# Designing a minibinder against a DjlA N-terminal domain-containing protein

The target is the co-chaperone DjlA N-terminal domain-containing protein from a Gammaproteobacteria bacterium.

Target sequence: MTRTGSGRPEMLGRLLDKLKAPETAEESPDHLLALAAAALLLEVAWADHDIADDELTLIETQLREQFGLTDSEVQALVAASREAHQDSVGVYGYTRTINEAFDEARKFELVTALWRLALADDGLHRYEEHTIRKIAELLYLSHSRFIEAKLRAKRDV

Starting binder sequence: MSLEEEIEELEEMLREIEDMLENDPNLSEEERRELAMIKLMAMAVLALARYFARQRRRGRPPENLEEYRRLYRAVRRYYRRFLRRRRQ

Folding the sequences together gives this model.
């Protein structure tokens, strides 16, 4: 009887506490950092100036899938980046801060995400190998890890 | 609370973080990493806040301002927690 729901109010209370998001209506640090990583990838995308509408749709799909962002978050972030003035943080601003914030494993996952964008079904020419290599160099990722990220992204396709 | 007030608060937060990272000799490496993470979060949320403020001025109020407000409150809370820990 104490194992049925009626007999276990203390255990049920503790279980419900564990099932609830911790105290928080707040987003997790990982979600907020995923948002920032997506912002970097968009800064890279706009570096070549114009993005075609079908490219933009593909980028939106990949950001949603790779970073676990909601439709609303992706749409707003893409629209914000499209409307940004010349005084945006830029690729350098993000990579500099990422170098202080991320360990090597997270930098590797970010470069893997760049490769996944480049290898998407229709091809995202904005994410050429040369561009990805420059970002990996700015993040101090070794050449072997850069190649490993490419190979991992290919397996995920 | 207005989007413009939230933008001002995010901009002030970023200035304070940048000043600490550049000028505070007493930051540990762990504190430095935590501030850098908060800076990244604030940069992304500020970009969203500015976009939503522009849309509101154009007569297009955002459909999901509540999602943005959760992100804003989370960044603010992470920064306030950091500051409280440093005061010990």

All structures and binding effects described here are predicted by computation rather than measured in a laboratory.

## Trial 1

With L to M at position 48 and R to L at position 70 introduced, the binder's predicted affinity falls sharply. In helix 2, M48 trades the leucine's contact with target L77 for L35 and E73. In helix 3, uncharged L70 cannot keep the salt bridge to target E27 and meets L16 and L19 instead. The whole binder shifts, and the starting design remains the incumbent.

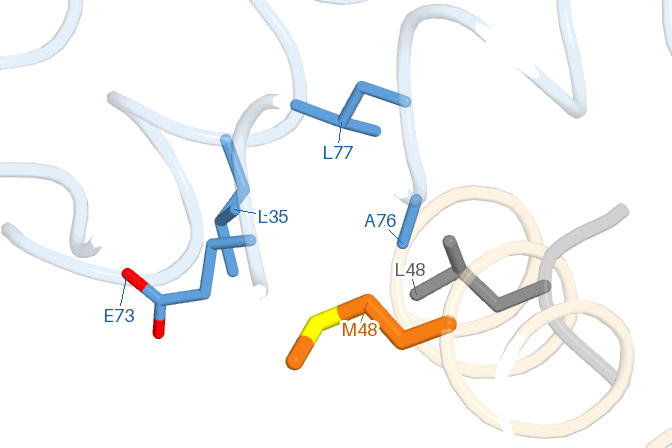
L to M at position 48 near target L35, E73, A76 and L77, with the old side chain gray, the new one orange and target residues blue. Only one of the repeated predictions is pictured each time, with dashes for its possible hydrogen bonds; some don't hold up in repeat predictions, and the text doesn't count them.

## Trial 2

E to Y at position 67, L to Q at 71 and R to K at 81 are together expected to weaken binding greatly. Y67 and Q71 hydrogen-bond to target H31 and the E26 backbone, respectively. However, K81 loses the arginine's salt bridges to target E23 and E26, and binder R77 loses its own to E26. The new bonds may not repay those losses.

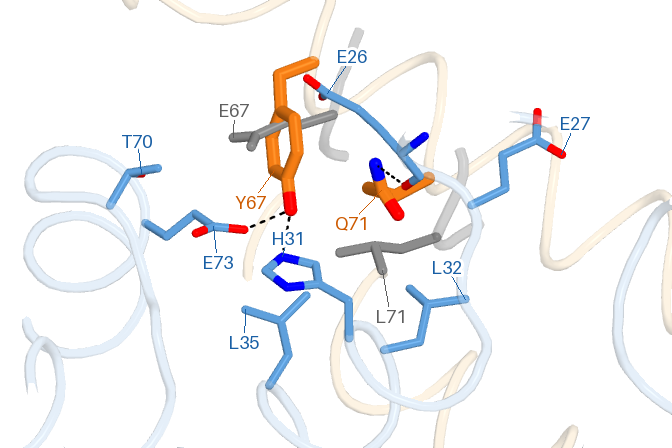
E to Y at position 67 and L to Q at 71, near target E26, H31, L32 and E73.

## Trial 3

Assuming the binder acquires R to K at position 50, F to Y at 52 and E to R at 67, the modelled complex is more stable. E67 sits beside target E73, like charge against like; R67 turns this into a salt bridge and hydrogen-bonds to target H31. Y52 adds a hydrogen bond to target S72, while position 50 stays off the interface. The charge reversal is a plausible contributor, and all three substitutions enter the new incumbent.

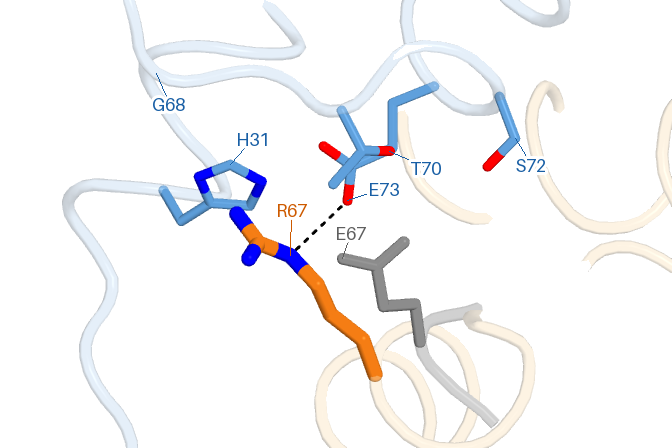
E to R at position 67, near target H31, T70 and E73.

## Trial 4

If the binder undergoes R to L at position 33, A to G at 44 and Y to N at 78, its complex is predicted to form far less readily. No reliable binding arrangement emerges, so we can reason only from the incumbent. There, R33 hardly reaches the target, A44 rests on target L35, and Y78 covers target P22 and P29. Shrinking the last two probably removes useful nonpolar surface.

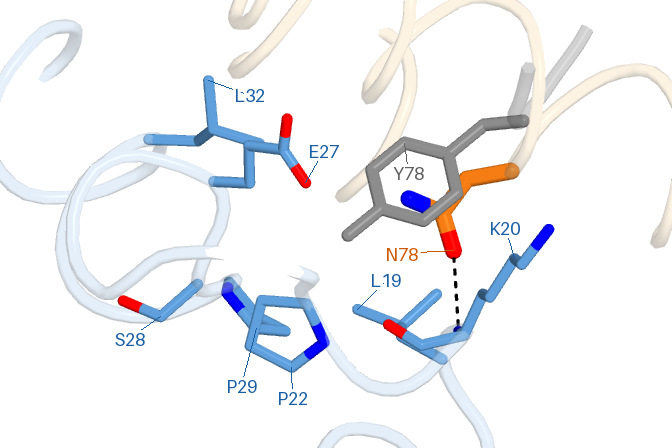
Y to N at position 78, near target P22, P29 and L32.

## Trial 5

In the variant with A to G at position 44 and R to Q at 67, the binder's computed hold is much weaker. G44 only grazes target L35, and glycine also tends to destabilize helices. Q67 hydrogen-bonds to target E26, T70 and S72 but gives up the salt bridge to E73. Either loss could matter.

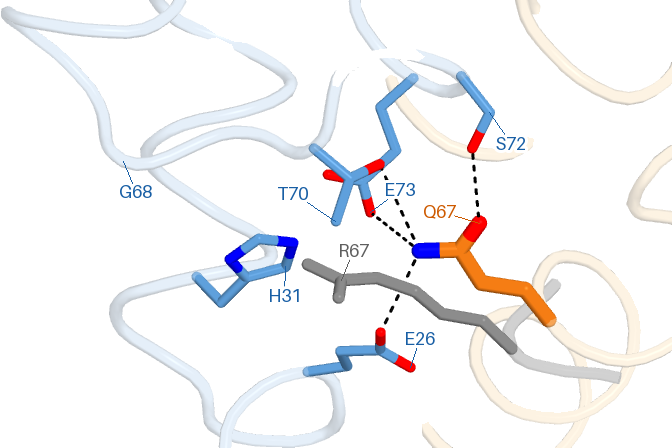
R to Q at position 67, near target E26, T70, S72 and E73.

## Trial 6

With L to F at position 48, L to G at 71 and A to M at 74 introduced, predicted affinity drops steeply. The binder's placement becomes uncertain. The phenyl ring may crowd target L35 and E73, where L48 sits, while glycine strips away the side chain touching target H31 and L32. M74 adds bulk where alanine meets target E27.

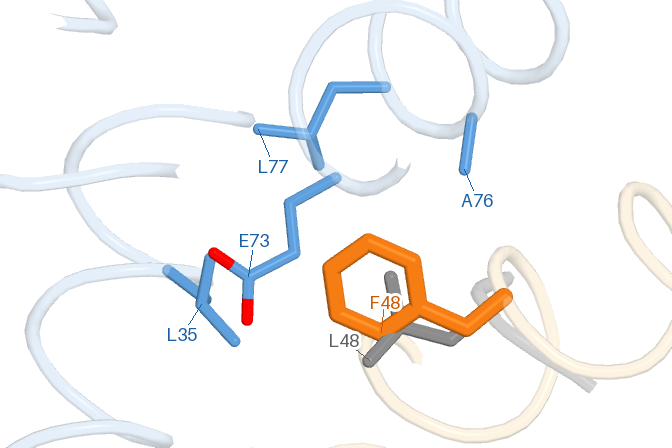
L to F at position 48, near target L35, E73, A76 and L77.

## Trial 7

R to H at position 54, R to L at 67 and L to V at 71 are expected to weaken binding substantially. H54 still touches target E83, but without the salt bridge, and L67 loses the bonds to target E73 and H31. V71 keeps contact with target L32. Removing two positive charges from beside acidic partners is the likeliest cost.

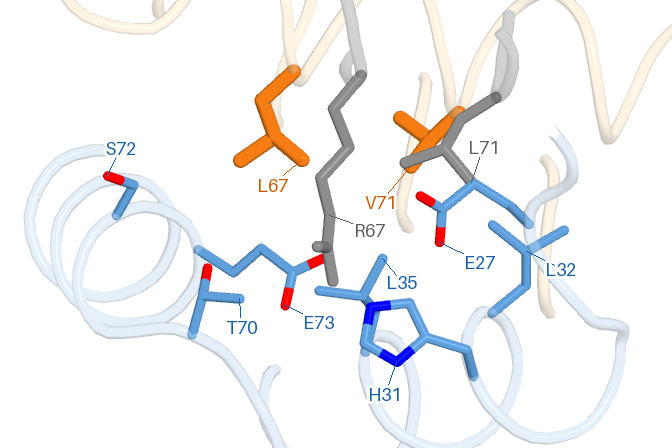
R to L at position 67 and L to V at 71, near target H31, L32 and E73.

## Trial 8

Assuming the binder acquires E to K at position 34, A to N at 47 and V to I at 75, the predicted complex is much less stable. K34 has no lasting contact, and I75 loses the valine's contact with target L32. N47 gains a hydrogen bond to target Y94, but perhaps pays for placing an amide against nonpolar A80.

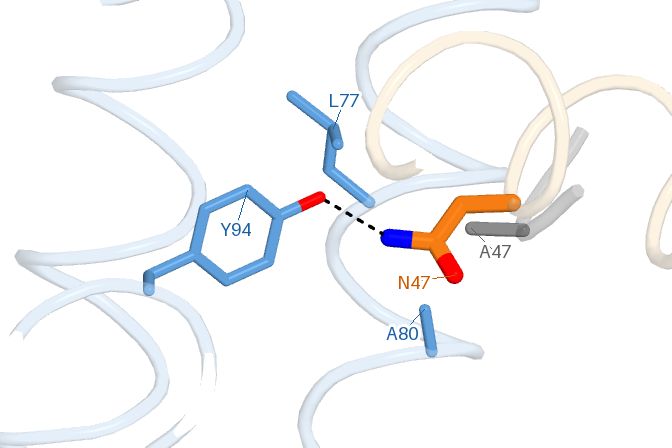
A to N at position 47, near target L77, A80 and Y94.

## Trial 9

If the binder undergoes A to P at position 47 and L to S at 71, its complex is predicted to form more readily. P47 settles against target A80, which alanine only brushes, while S71 largely withdraws from target H31 and L32. Binder M41, A44 and L48 gain contacts with target P29, A36 and L77, respectively. Proline usually disrupts helices, but here the pair may reseat helix 2 favorably. Both substitutions join the incumbent.

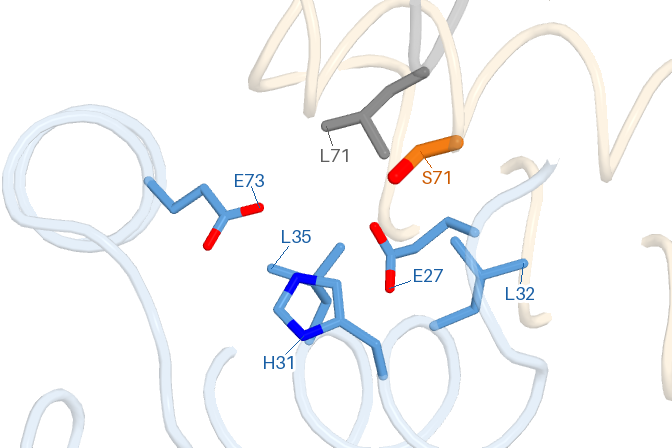
L to S at position 71, near target E27, H31 and L32.

## Trial 10

In the variant with L to M at position 48, E to G at 66 and A to E at 74, the modelled hold is weaker. M48 again leaves target L77, and position 66 makes no steady contact either way. E74 places a negative charge against target E27, which may explain why binder R70 loses its salt bridge there.

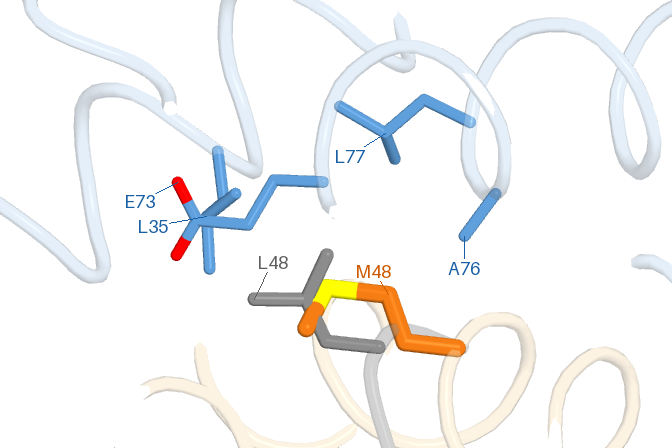
L to M at position 48, near target L35, E73, A76 and L77.

## Trial 11

With M to F at position 37 and L to R at 48 introduced, computed affinity falls a long way, and no dependable docked structure results. Flexible M37 fits against target L33, A101 and F102, where a rigid ring may not. R48 could pair with target E73, but would also bring charge next to nonpolar L35 and L77.

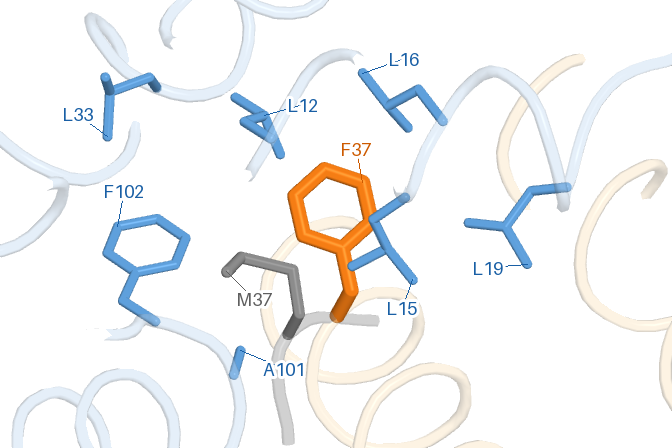
M to F at position 37, near target L33, A101 and F102.

## Trial 12

R to T at position 32, M to V at 43 and R to Y at 73 are expected to weaken binding markedly. M43 spans target V89, G93, Y94 and T97, whereas the short, branched valine reaches only Y94. That lost reach is a likely cause, since binder positions 32 and 73 make little or no contact before or after.

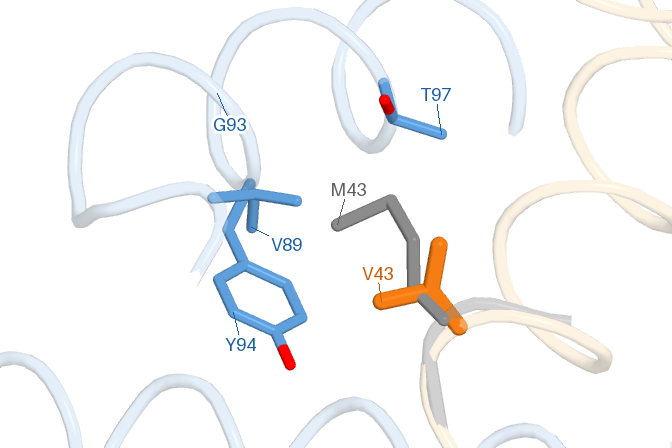
M to V at position 43, near target V89, G93, Y94 and T97.

## Trial 13

Assuming the binder acquires A to V at position 44, R to W at 77 and Y to H at 78, the modelled complex is far less stable. V44 still touches target L35 and A36, but the binder shifts, perhaps to accommodate the added bulk. W77 forfeits the salt bridge to target E26, and H78, like the tyrosine, only skims the surface.

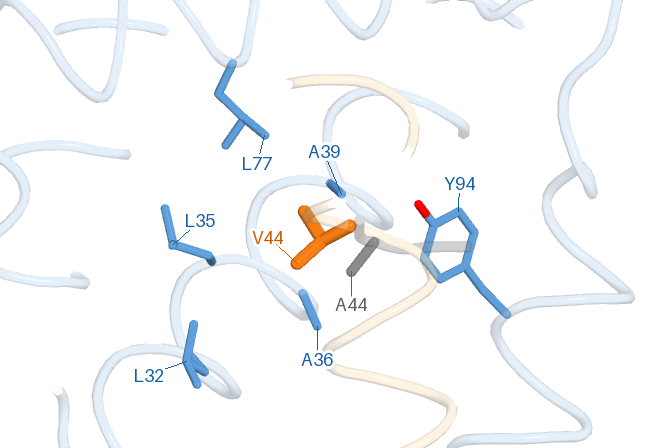
A to V at position 44, near target L35, A36 and Y94.

## Trial 14

If the binder undergoes K to L at position 39, L to A at 40 and M to F at 43, its complex is predicted to form much less readily. The model cannot place it with confidence. L39 removes a positive charge near target R96, but alanine at 40 is probably too small to fill the leucine's seat among target A36, Y94, T97, I98 and F102. F43 may also fit poorly against target Y94.

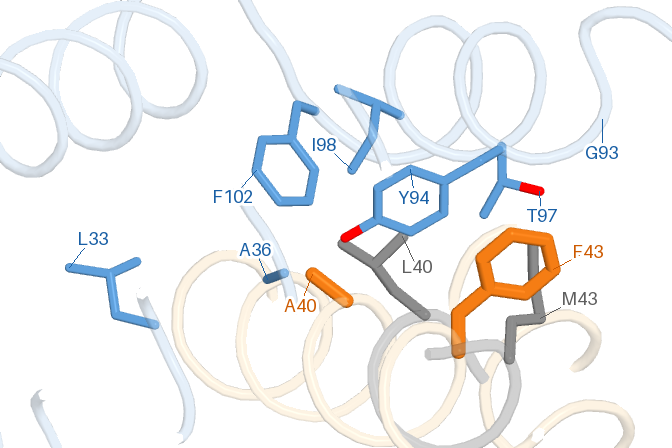
L to A at position 40 and M to F at 43, near target Y94, T97, I98 and F102.

## Trial 15

In the variant with M to F at position 41, P to L at 62 and N to H at 64, the predicted hold is stronger. F41 lays a ring on target L32 and L33, a suitable nonpolar match, though it loses P29. In the loop, L62 stays clear of the target, H64 reaches target T70, and binder E63 gains a backbone hydrogen bond with target S72. Credit cannot be divided, and all three substitutions pass into the incumbent.

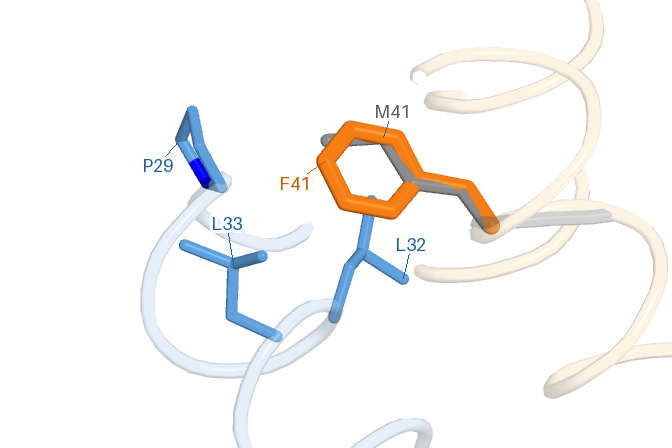
M to F at position 41, near target P29, L32 and L33.

## Trial 16

With F to W at position 41, L to N at 48 and S to L at 71 introduced, predicted affinity declines sharply. The larger W41 keeps target L32 but loses L33, and polar N48 loses target L35. L71 regains contact with target H31 and L32, apparently too little to offset poorer packing along helix 2.

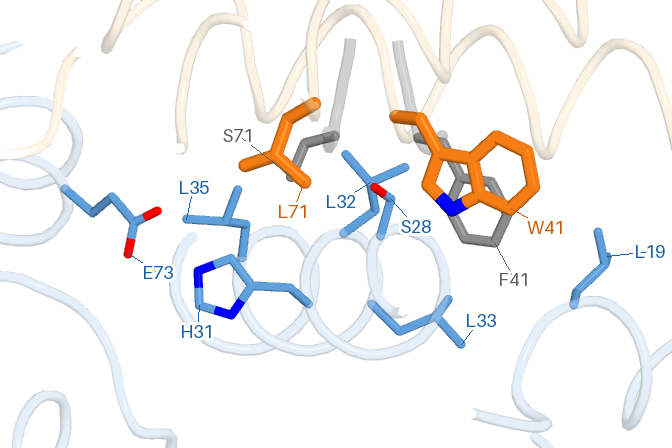
S to L at position 71 and F to W at 41, near target H31, L32 and L33.

## Trial 17

R to M at position 33, A to Y at 44 and R to E at 54 are expected to weaken binding severely, and the bound geometry is left uncertain. Position 33 is peripheral, but tyrosine probably overfills the alanine's space against target L35 and A36. E54 would replace a salt bridge to target E83 with repulsion.

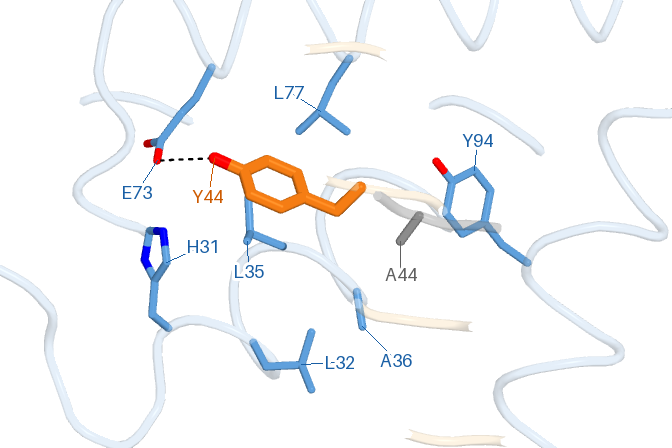
A to Y at position 44, near target L35, A36 and Y94.

## What the target asks of a binder

The best design combines the substitutions of trials 3, 9 and 15. It is predicted to bind far better than the starting design, with a confidently modelled interface.

Final binder sequence: MSLEEEIEELEEMLREIEDMLENDPNLSEEERRELAMIKLFAMAVLPLAKYYARQRRRGRPLEHLERYRRSYRAVRRYYRRFLRRRRQ

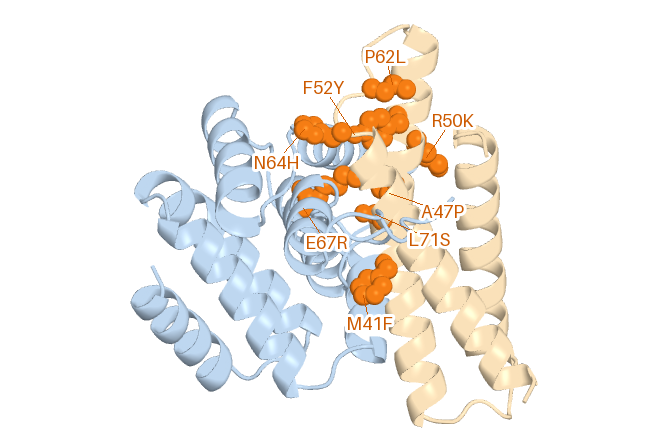
The final complex, with the target pale blue, the binder pale orange and side chains that differ from the start as orange spheres.

Because substitutions come in groups, preferences at single positions are inferences. The predictions favor a closely fitted nonpolar face on helix 2: M37 on target A101 and F102, L40 by I98, F41 on L32 and L33, and the long M43 along Y94. They also favor a small alanine at 44 against target L35 and A36, proline at 47 by L77 and A80, and leucine at 48 by L35.

Around this core, they favor arginines facing the target's glutamates: R54 with E83, R67 with E73 and E27, R70 with E27, and R77 with E26. Binder Y52 and H64 meet target S72 and T70, and a small serine suffices at 71.

The changes to avoid, on these predictions, are shortening 40 or 43, shrinking or enlarging 44, replacing L48, neutralizing those arginines, and setting acidic side chains against the target's glutamates.